# Mutating a minibinder against 3-hydroxyisobutyrate dehydrogenase

The target is an amniote 3-hydroxyisobutyrate dehydrogenase.

Target sequence: MFIVLKSVCSRAMASKTPVGFIGLGNMGNPMAKNLVKHGYPVIAYDVFPEACKEFQDLGAQVTDSPADVAERADRIITMLPSSPNAKEVYTGANGILKKVKKGSLLIDSSTIDPAVSKELAKAVEKMGAVFMDAPYFISFKK

Starting binder: MPKNWKKDFFYRLFRRYSEEEVEELFKKYPLSAFQEFFFLMLDSKIPIFTEEVKEKIMNAKSPEEVFKIVVKAVEESQ

Structure prediction before any mutation:
């Protein structure tokens, strides 16, 4: 067990695994750019295609839906403007949960209703994935 | 005081989870999930965090230790 855990950490430091990023508005845009700057292959989606154009120019892969992001990345960050938008992105007809893989890590940095966040966490966990909420406790860019 | 860092950290998170609920997450999810979580958060939100902090997180032995490292690093960057 210890050897396996150390090997996983060493692999993570040697190369960057693809990361999905959904929500490229005012808050999400600089976060996704920082990931590109740190060498992560980014798989991007935003409901407004113009928001993705900048990332396509930076070499990020742009997809047509949250489900397509989930198909291509086992680590996904969401930065969304509202609770209804988050519900649609996760549980909608083309949402993350349609294609999320067991063992995936989903991180929601949105500022949404805590009850909705808990609902999403339960839905993600039923798919065998991990859900973590990160709205405030590492907001260092401010 | 140690409880202040924990209360402040979990107070922000606790608007969604009680301290007990967070402790259950520490038991439910593997250590590697917390390590990867903070690597992604640091690389997306805190571009000036040093490789020293990342090394400390990588060598942590529990989810609680990872959280303590991050909170301390945040406080020192203020």
């Amino acid at each position: 067990m210890f050897i396996v855990l150390k090997s996983v950490c060493s692999r993570a430091m040697a190369s960057k695994t693809p990361v999905g990023f959904i929500g490229l508005g005012n808050m999400g845009n600089p976060m996704a750019k920082n990931l590109v700057k740190h060498g992560y292959p980014v798989i991007a989606y935003d409901v407004f295609p113009e928001a993705c154009k900048e990332f396509q120019d930076l070499g990020a892969q742009v997809t047509d839906s949250p489900a397509d992001v989930a198909e291509r990345a086992d680590r996904i960050i969401t930065m969304l403007p509202s609770s209804p938008n988050a519900k649609e992105v996760y549980t909608g007809a083309n949402g993350i949960l349609k294609k999320v893989k067991k063992g995936s890590l989903l991180i929601d940095s949105s500022t949404i209703d805590p009850a909705v966040s808990k609902e999403l966490a339960k839905a993600v966990e039923k798919m065998g994935a991990v859900f973590m909420d990160a709205p405030y406790f590492i907001s260092f860019k401010k | 005081m140690p409880k202040n860092w924990k209360k402040d950290f979990f107070y922000r998170l606790f608007r969604r989870y009680s301290e007990e609920e967070v402790e259950e997450l520490f038991k439910k999810y593997p250590l590697s999930a917390f390590q990867e979580f903070f690597f992604l958060m640091l690389d997306s939100k805190i571009p000036i965090f040093t490789e020293e902090v990342k090394e400390k997180i990588m060598n942590a032995k529990s989810p609680e230790e990872v959280f303590k490292i991050v909170v301390k690093a945040v406080e020192e960057s203020q």

All structures and outcomes here are computed predictions, untested by experiment.

## 1. Phe9Glu/Lys45Leu

In the starting binder, the first baseline, Phe9 in helix 1 has no stable partner, while Lys45 in helix 3 lies against target Met31. The variant scores level with the baseline and is set aside. Glu9 remains uninvolved, and Leu45 adds target Phe137, so extra hydrophobic contact here appears insufficient on its own.

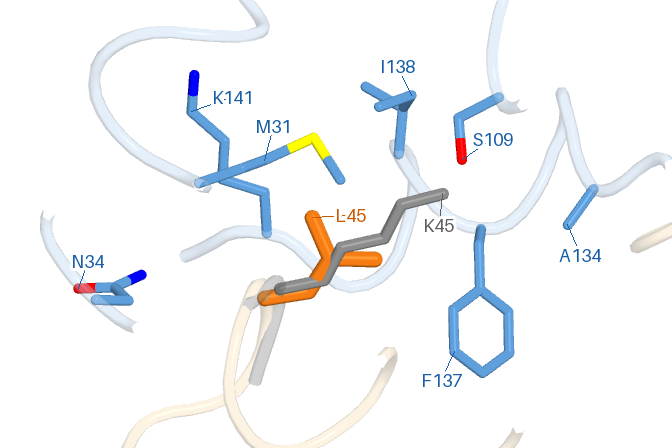
Lys45Leu near target Met31 and Phe137, with the old side chain gray, the new one orange and target residues blue. In every panel, a dashed line is a polar contact in that particular model; a bond that most other predictions lack is treated as absent in the text.

## 2. Arg16Asn/Lys45Gln

Binder loop residue Arg16 forms a salt bridge with target Asp133 and a hydrogen bond to the backbone of target Ile112; Lys45 touches target Met31. This pair scores above the baseline and replaces it. The shorter Asn16 hydrogen-bonds to Asp133, while Gln45 keeps Met31, reaches target Tyr136 and bonds to the backbone of target Phe137. Either amide could account for the gain.

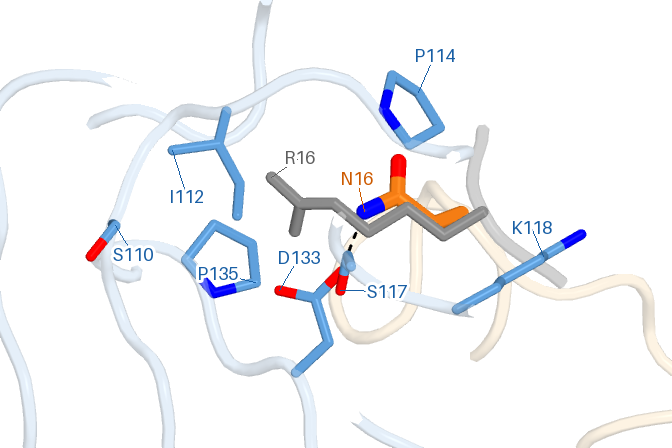
Arg16Asn beside target Pro114, Lys118 and Asp133.

## 3. Ala33Phe/Phe34Leu/Phe37Trp

Along helix 3, Ala33 meets target Val130, Phe34 meets target Met132, and Phe37 covers target Ile107, Met132 and Ala134. The variant is expected to be a far weaker binder and is discarded. It cannot be placed reliably on the target. The larger rings at 33 and 37 may overcrowd this hydrophobic surface, though no mutation is isolated.

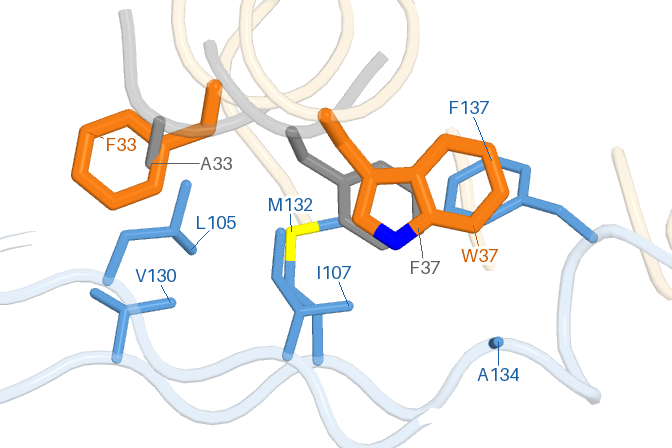
Phe37Trp and Ala33Phe with target Ile107, Val130 and Met132.

## 4. Phe39Ile/Met41Val

Also in helix 3, Phe39 touches target Ala14, and Met41 reaches target Ile77, Ile107, Ala134 and Phe137. Scoring above the baseline, the variant is carried forward. Ile39 only grazes target Tyr40, and Val41 retains just Phe137. However, binder Tyr29, Phe37 and Gln45 gain contacts with target Met132, Asp133 and Ser109, respectively, suggesting that smaller side chains let their neighbors settle closer.

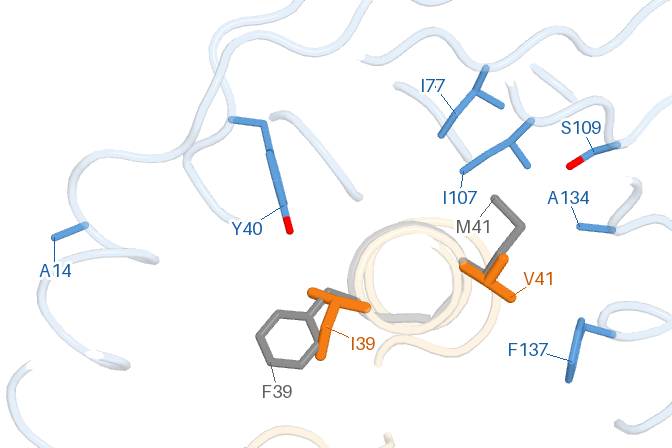
Met41Val and Phe39Ile among target Tyr40, Ile107 and Phe137.

## 5. Glu55Asp

Glu55 in helix 4 brushes target Lys6. Shortening it leaves predicted binding about the same, and the baseline stays. Asp55 has no lasting contact, which suggests that this peripheral touch contributes little.

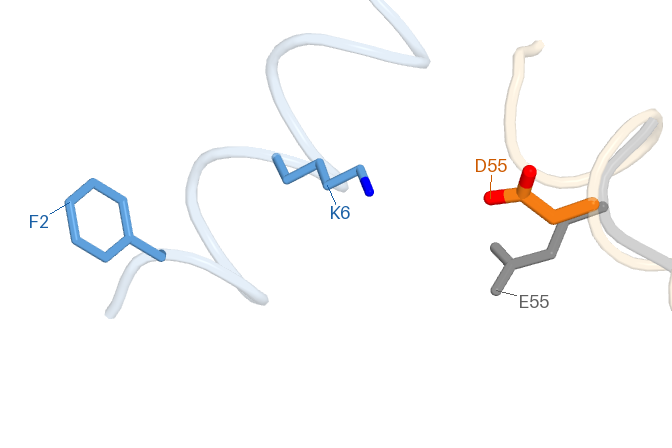
Glu55Asp with target Phe2 and Lys6.

## 6. Asp43Glu/Ile46Trp/Val74Gln

Asp43 in helix 3 hydrogen-bonds to target His38 and Tyr40. Ile46 in the following loop touches target Phe137, and Val74 in helix 5 touches target Phe140. The variant roughly ties the baseline and is not kept. Glu43 preserves the bond to Tyr40 but not to His38, while Trp46 and Gln74 both rest on Phe140. Small gains and losses may cancel.

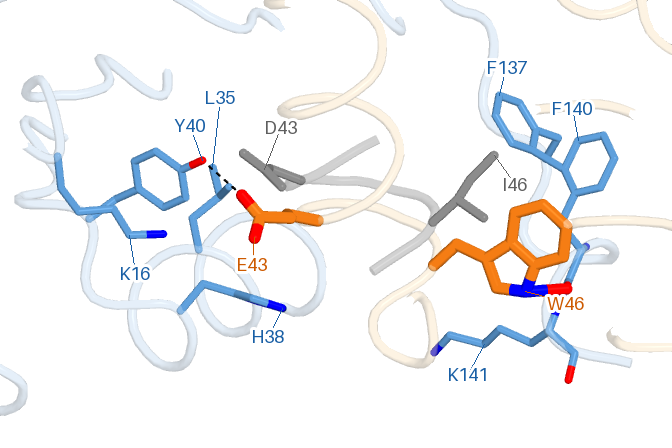
Asp43Glu and Ile46Trp near target His38, Tyr40 and Phe140.

## 7. Phe9Tyr/Leu13Phe

In helix 1, Phe9 lacks a persistent contact, and Leu13 leans on target Phe137. The result is expected to be a stronger binder and becomes the baseline. Phe13 spans target Phe137 and Phe140, and binder Arg15 gains target Pro135. Since Tyr9 still has no partner, the enlarged aromatic cluster is the likelier cause.

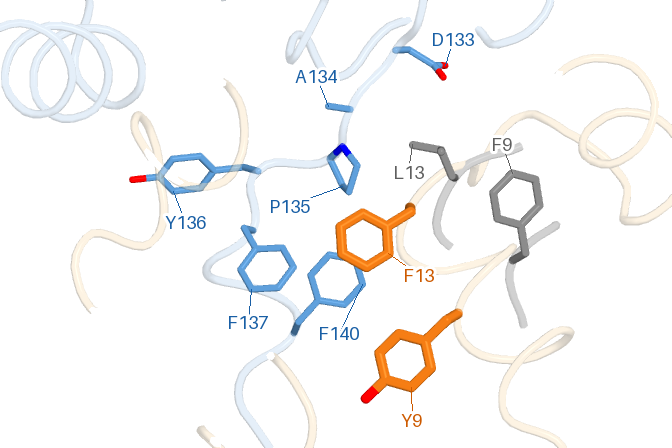
Leu13Phe and Phe9Tyr with target Pro135, Phe137 and Phe140.

## 8. Ile39Val/Gln45Ile

Ile39 skims target Tyr40. Gln45 lies against target Met31, Tyr136 and Phe137 and hydrogen-bonds to the target backbone at Pro135 and Phe137. The variant scores below the baseline and is dropped. Val39 behaves much like Ile39, but Ile45 loses Tyr136 and the backbone bonds. A hydrocarbon side chain cannot supply those bonds, which probably explains the decline.

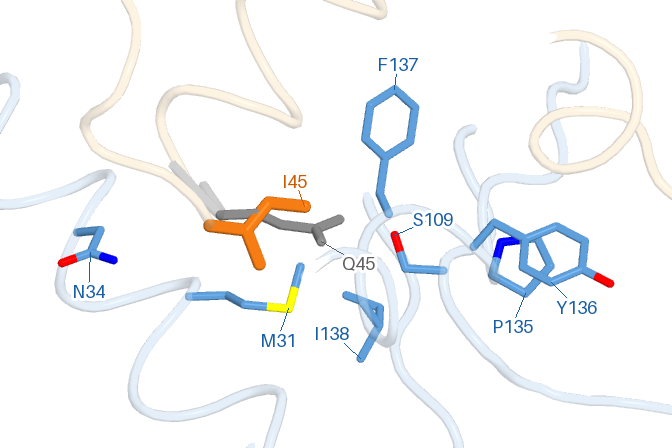
Gln45Ile amid target Met31, Pro135, Tyr136 and Phe137.

## 9. Lys28Glu/Phe37Leu

Lys28 in helix 2 forms a salt bridge with target Glu125, and Phe37 covers target Ile107 and Met132 through Ala134. A weaker binder is predicted, so both original residues stay. Glu28 puts a negative charge beside Glu125, and Leu37 reaches only Ile107 and Met132. Repulsion and reduced packing may both contribute.

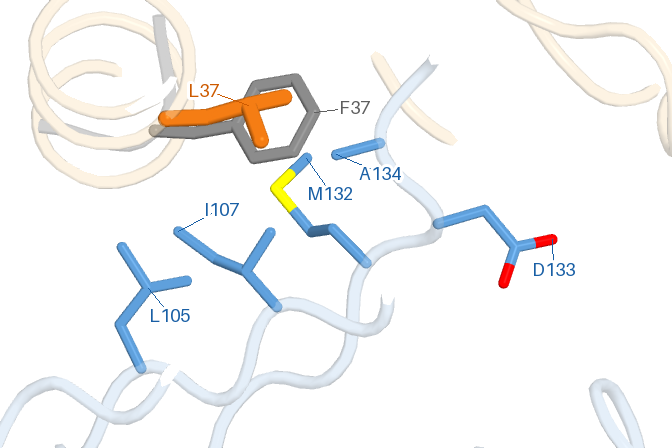
Phe37Leu facing target Ile107, Met132 and Ala134.

## 10. Phe37Lys/Gln78Asp

Phe37, on that same patch, now changes alongside the terminal Gln78, which lightly touches target Phe140 and Lys141. The variant scores about even with the baseline, which stands. Asp78 makes no stable contact. Lys37 lies along target Ile107 and Met132 and hydrogen-bonds to the backbone of target Asp133, so its long aliphatic stem and polar tip may together compensate for the ring.

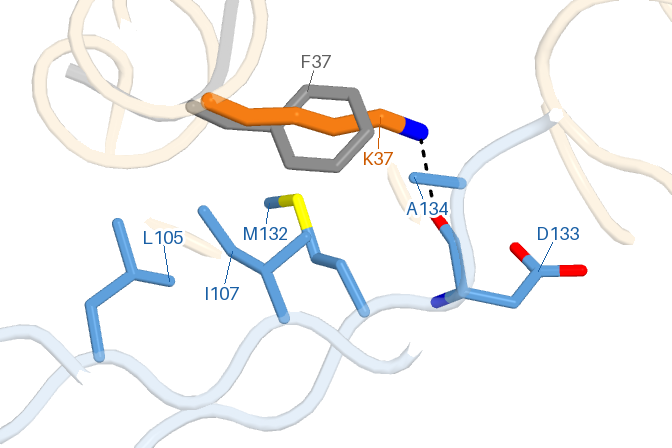
Phe37Lys with target Ile107, Met132 and Asp133.

## 11. Arg15Pro

Arg15, in the loop after helix 1, touches target Pro135 and bonds to the backbone of target Ser110. This single mutation scores above the baseline and is adopted. Pro15 keeps Pro135 and gives up the bond. Among other shifts, binder Tyr29 and Pro47 gain packing with target Phe131 and His38, and binder Glu55 pairs with target Arg11. Proline restricts backbone rotation and may hold the loop in a favorable shape.

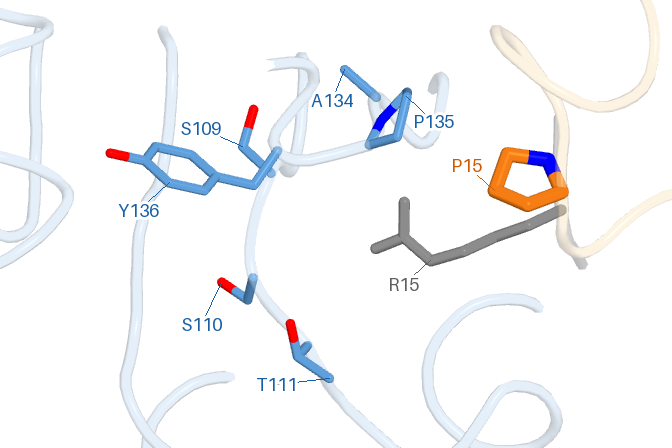
Arg15Pro near target Ser110 and Pro135.

## 12. Tyr29Gln/Ile39Val

Loop residue Tyr29 hydrogen-bonds to target Glu125 and the backbone of target Phe131 while covering target Val130 and Met132; Ile39 grazes target Tyr40. The variant falls far below the baseline and is rejected. Gln29 keeps Val130 and Met132 but loses the hydrogen bonds, whereas Val39 still grazes Tyr40. Losing tyrosine's broad ring and well-placed hydroxyl is probably the main cost, although Val39 may share the blame.

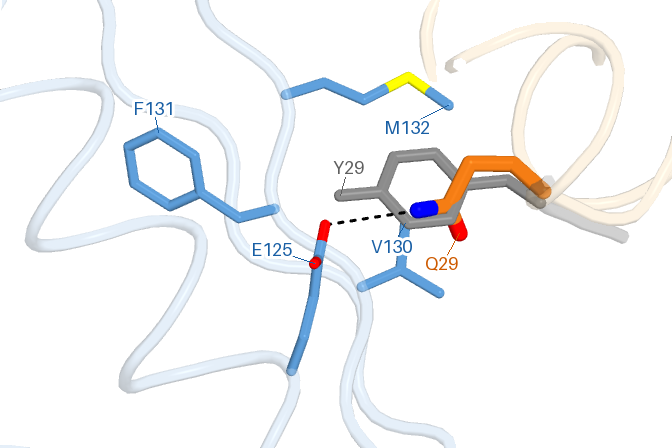
Tyr29Gln beside target Glu125, Val130, Phe131 and Met132.

## 13. Pro30Gln/Ile46Phe

Both loop residues make only glancing contacts, Pro30 with target Val130 and Ile46 with target Phe137 through Ser139. This variant is expected to be a much weaker binder, and the baseline holds. Gln30 finds no partner, and Phe46 rests on Phe137. Binder Tyr29 loses target Phe131, and binder Ala33 loses Val130. Because a large ring at 46 is tolerated in variant 6, loosening the loop around Tyr29 seems the better explanation.

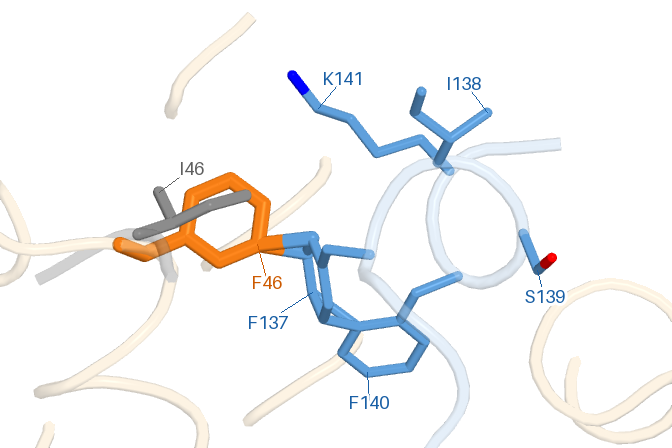
Ile46Phe alongside target Phe137, Ile138 and Phe140.

## 14. Asn16Arg/Gln45Lys

These mutations restore the starting residues. Asn16 touches target Pro114 and bonds to target Asp133, while Gln45 bonds to the target backbone at Pro135 and Phe137. The reversal scores below the baseline and is abandoned. Arg16 recovers its salt bridge to Asp133, but Lys45 lacks the backbone bonds. Together with variant 8, this points to the value of Gln45 without isolating it.

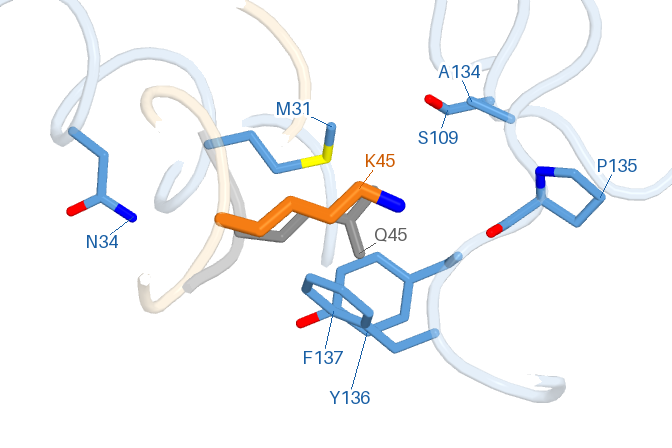
Gln45Lys among target Met31, Pro135 and Phe137.

## 15. Tyr17Lys/Glu36Asp/Lys54Arg

Loop residue Tyr17 brushes target Asp133, Glu36 in helix 3 pairs with target Arg75, and Lys54 in helix 4 skims target His38 and Tyr40. The combination is expected to be a stronger binder and takes over as the baseline. Lys17 forms a salt bridge with Asp133 as binder Asn16 releases it. Asp36 keeps Arg75, Arg54 stays peripheral, and binder Leu40 regains target Val19. The new charge pair is a plausible, unproven source of the gain.

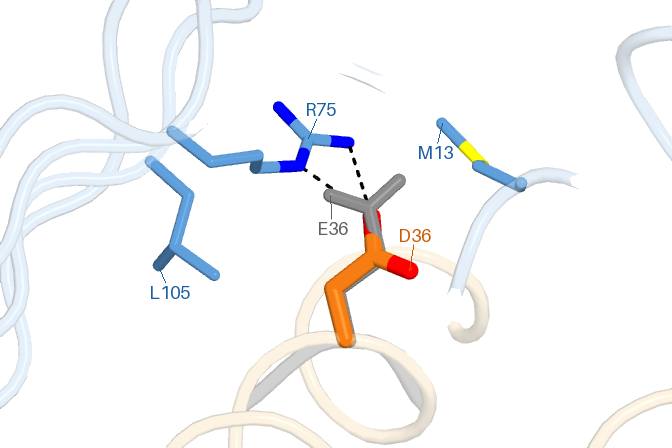
Glu36Asp with target Met13, Arg75 and Leu105.

## 16. Phe37Ala/Val74Ile

Phe37 sits on target Ile107, Met132 and Ala134, and Val74 on target Phe140. With both changed, the design scores below the baseline and is not retained. Ala37 no longer reaches Ala134, Ile74 leaves Phe140, and binder Lys17 loses its salt bridge. A methyl group probably fills too little of the space left by the ring.

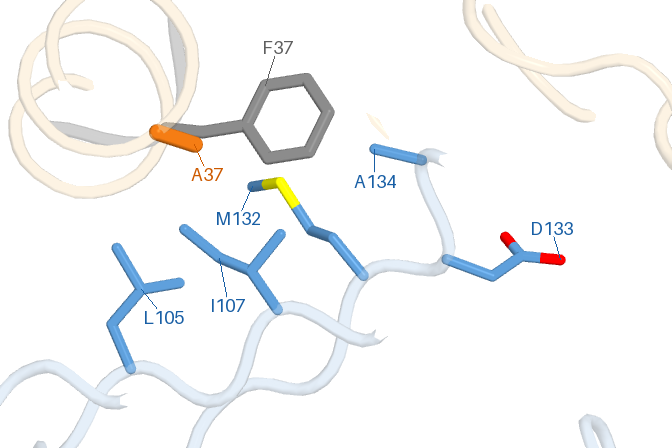
Phe37Ala opposite target Ile107, Met132 and Ala134.

## 17. Asn4Ser/Leu40Ile

Asn4, near the binder's amino terminus, has no regular partner; Leu40 in helix 3 nestles among target Val19, Tyr40, Arg75 and Ile107. The prediction is a weaker binder, so neither mutation is kept. Ser4 remains uninvolved, while Ile40 trades Ile107 for target Ile77. Branching closer to the backbone may suit this pocket, or the helix itself, less well.

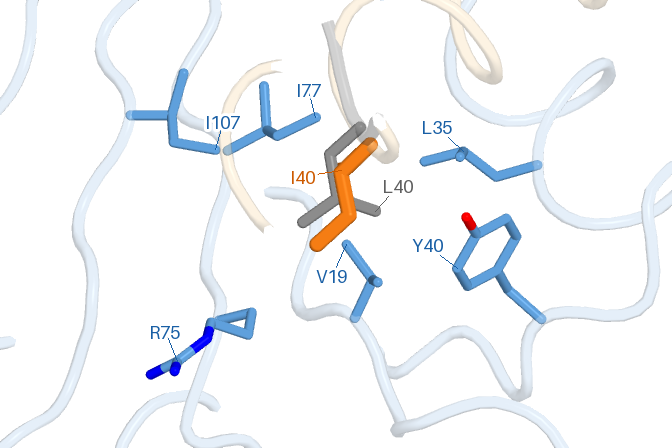
Leu40Ile among target Val19, Tyr40, Ile77 and Ile107.

## 18. Met58Arg/Val74Ile

Met58 in helix 4 has no stable contact in the baseline, and Val74 touches target Phe140. The variant scores on a par with the baseline and does not replace it. Arg58 finds no partner, Ile74 keeps Phe140, and binder Lys17 again loses its salt bridge. Ile74 and that loss thus appear tolerable, strengthening the case against Ala37 in variant 16.

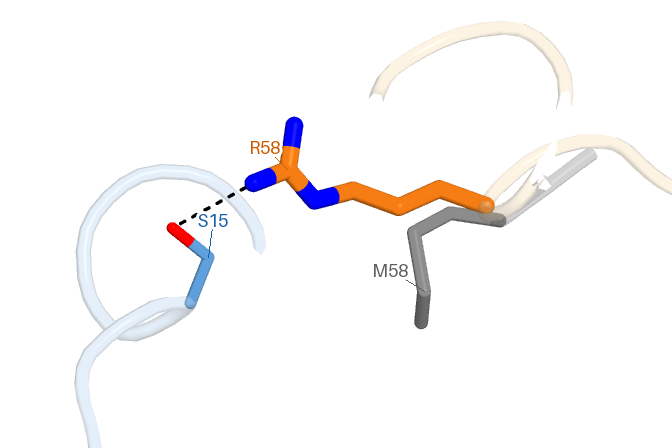
Met58Arg with target Ser15.

## The best design and what the target favors

Variant 15 is the best overall and is expected to be a far stronger binder than the start. It carries Phe9Tyr/Leu13Phe/Arg15Pro/Arg16Asn/Tyr17Lys/Glu36Asp/Phe39Ile/Met41Val/Lys45Gln/Lys54Arg.

Final binder: MPKNWKKDYFYRFFPNKSEEEVEELFKKYPLSAFQDFFILVLDSQIPIFTEEVREKIMNAKSPEEVFKIVVKAVEESQ

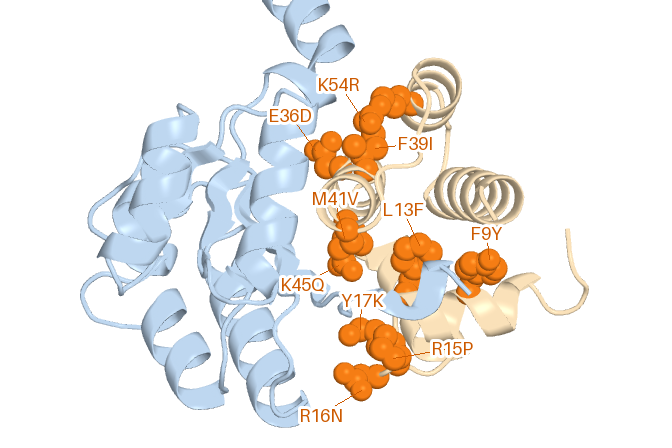
The final complex, with the target pale blue, the binder pale orange and side chains that differ from the start as orange spheres.

The predictions favor a closely fitted hydrophobic face on binder helix 3: Phe34 and Phe37 over target Met132, leucine at 40, and compact residues at 33 and 41. Lysine appears tolerable at 37, where it offers both length and a hydrogen bond. An aromatic ring at binder position 13 suits target Phe137 and Phe140.

Around this core, they favor binder Tyr29 and Gln45 for bonding to the target backbone, and prolines at 15 and 30, probably for loop shape. Charges complement their partners: binder Lys28 faces target Glu125, an acid at 36 faces target Arg75, and Lys17 faces target Asp133, though that last bridge seems dispensable.

The changes to avoid, mostly inferred from combined mutations, are added bulk at both 33 and 37, alanine at 37, isoleucine at 40, an acid at 28, and the loss of Tyr29, Pro30 or Gln45.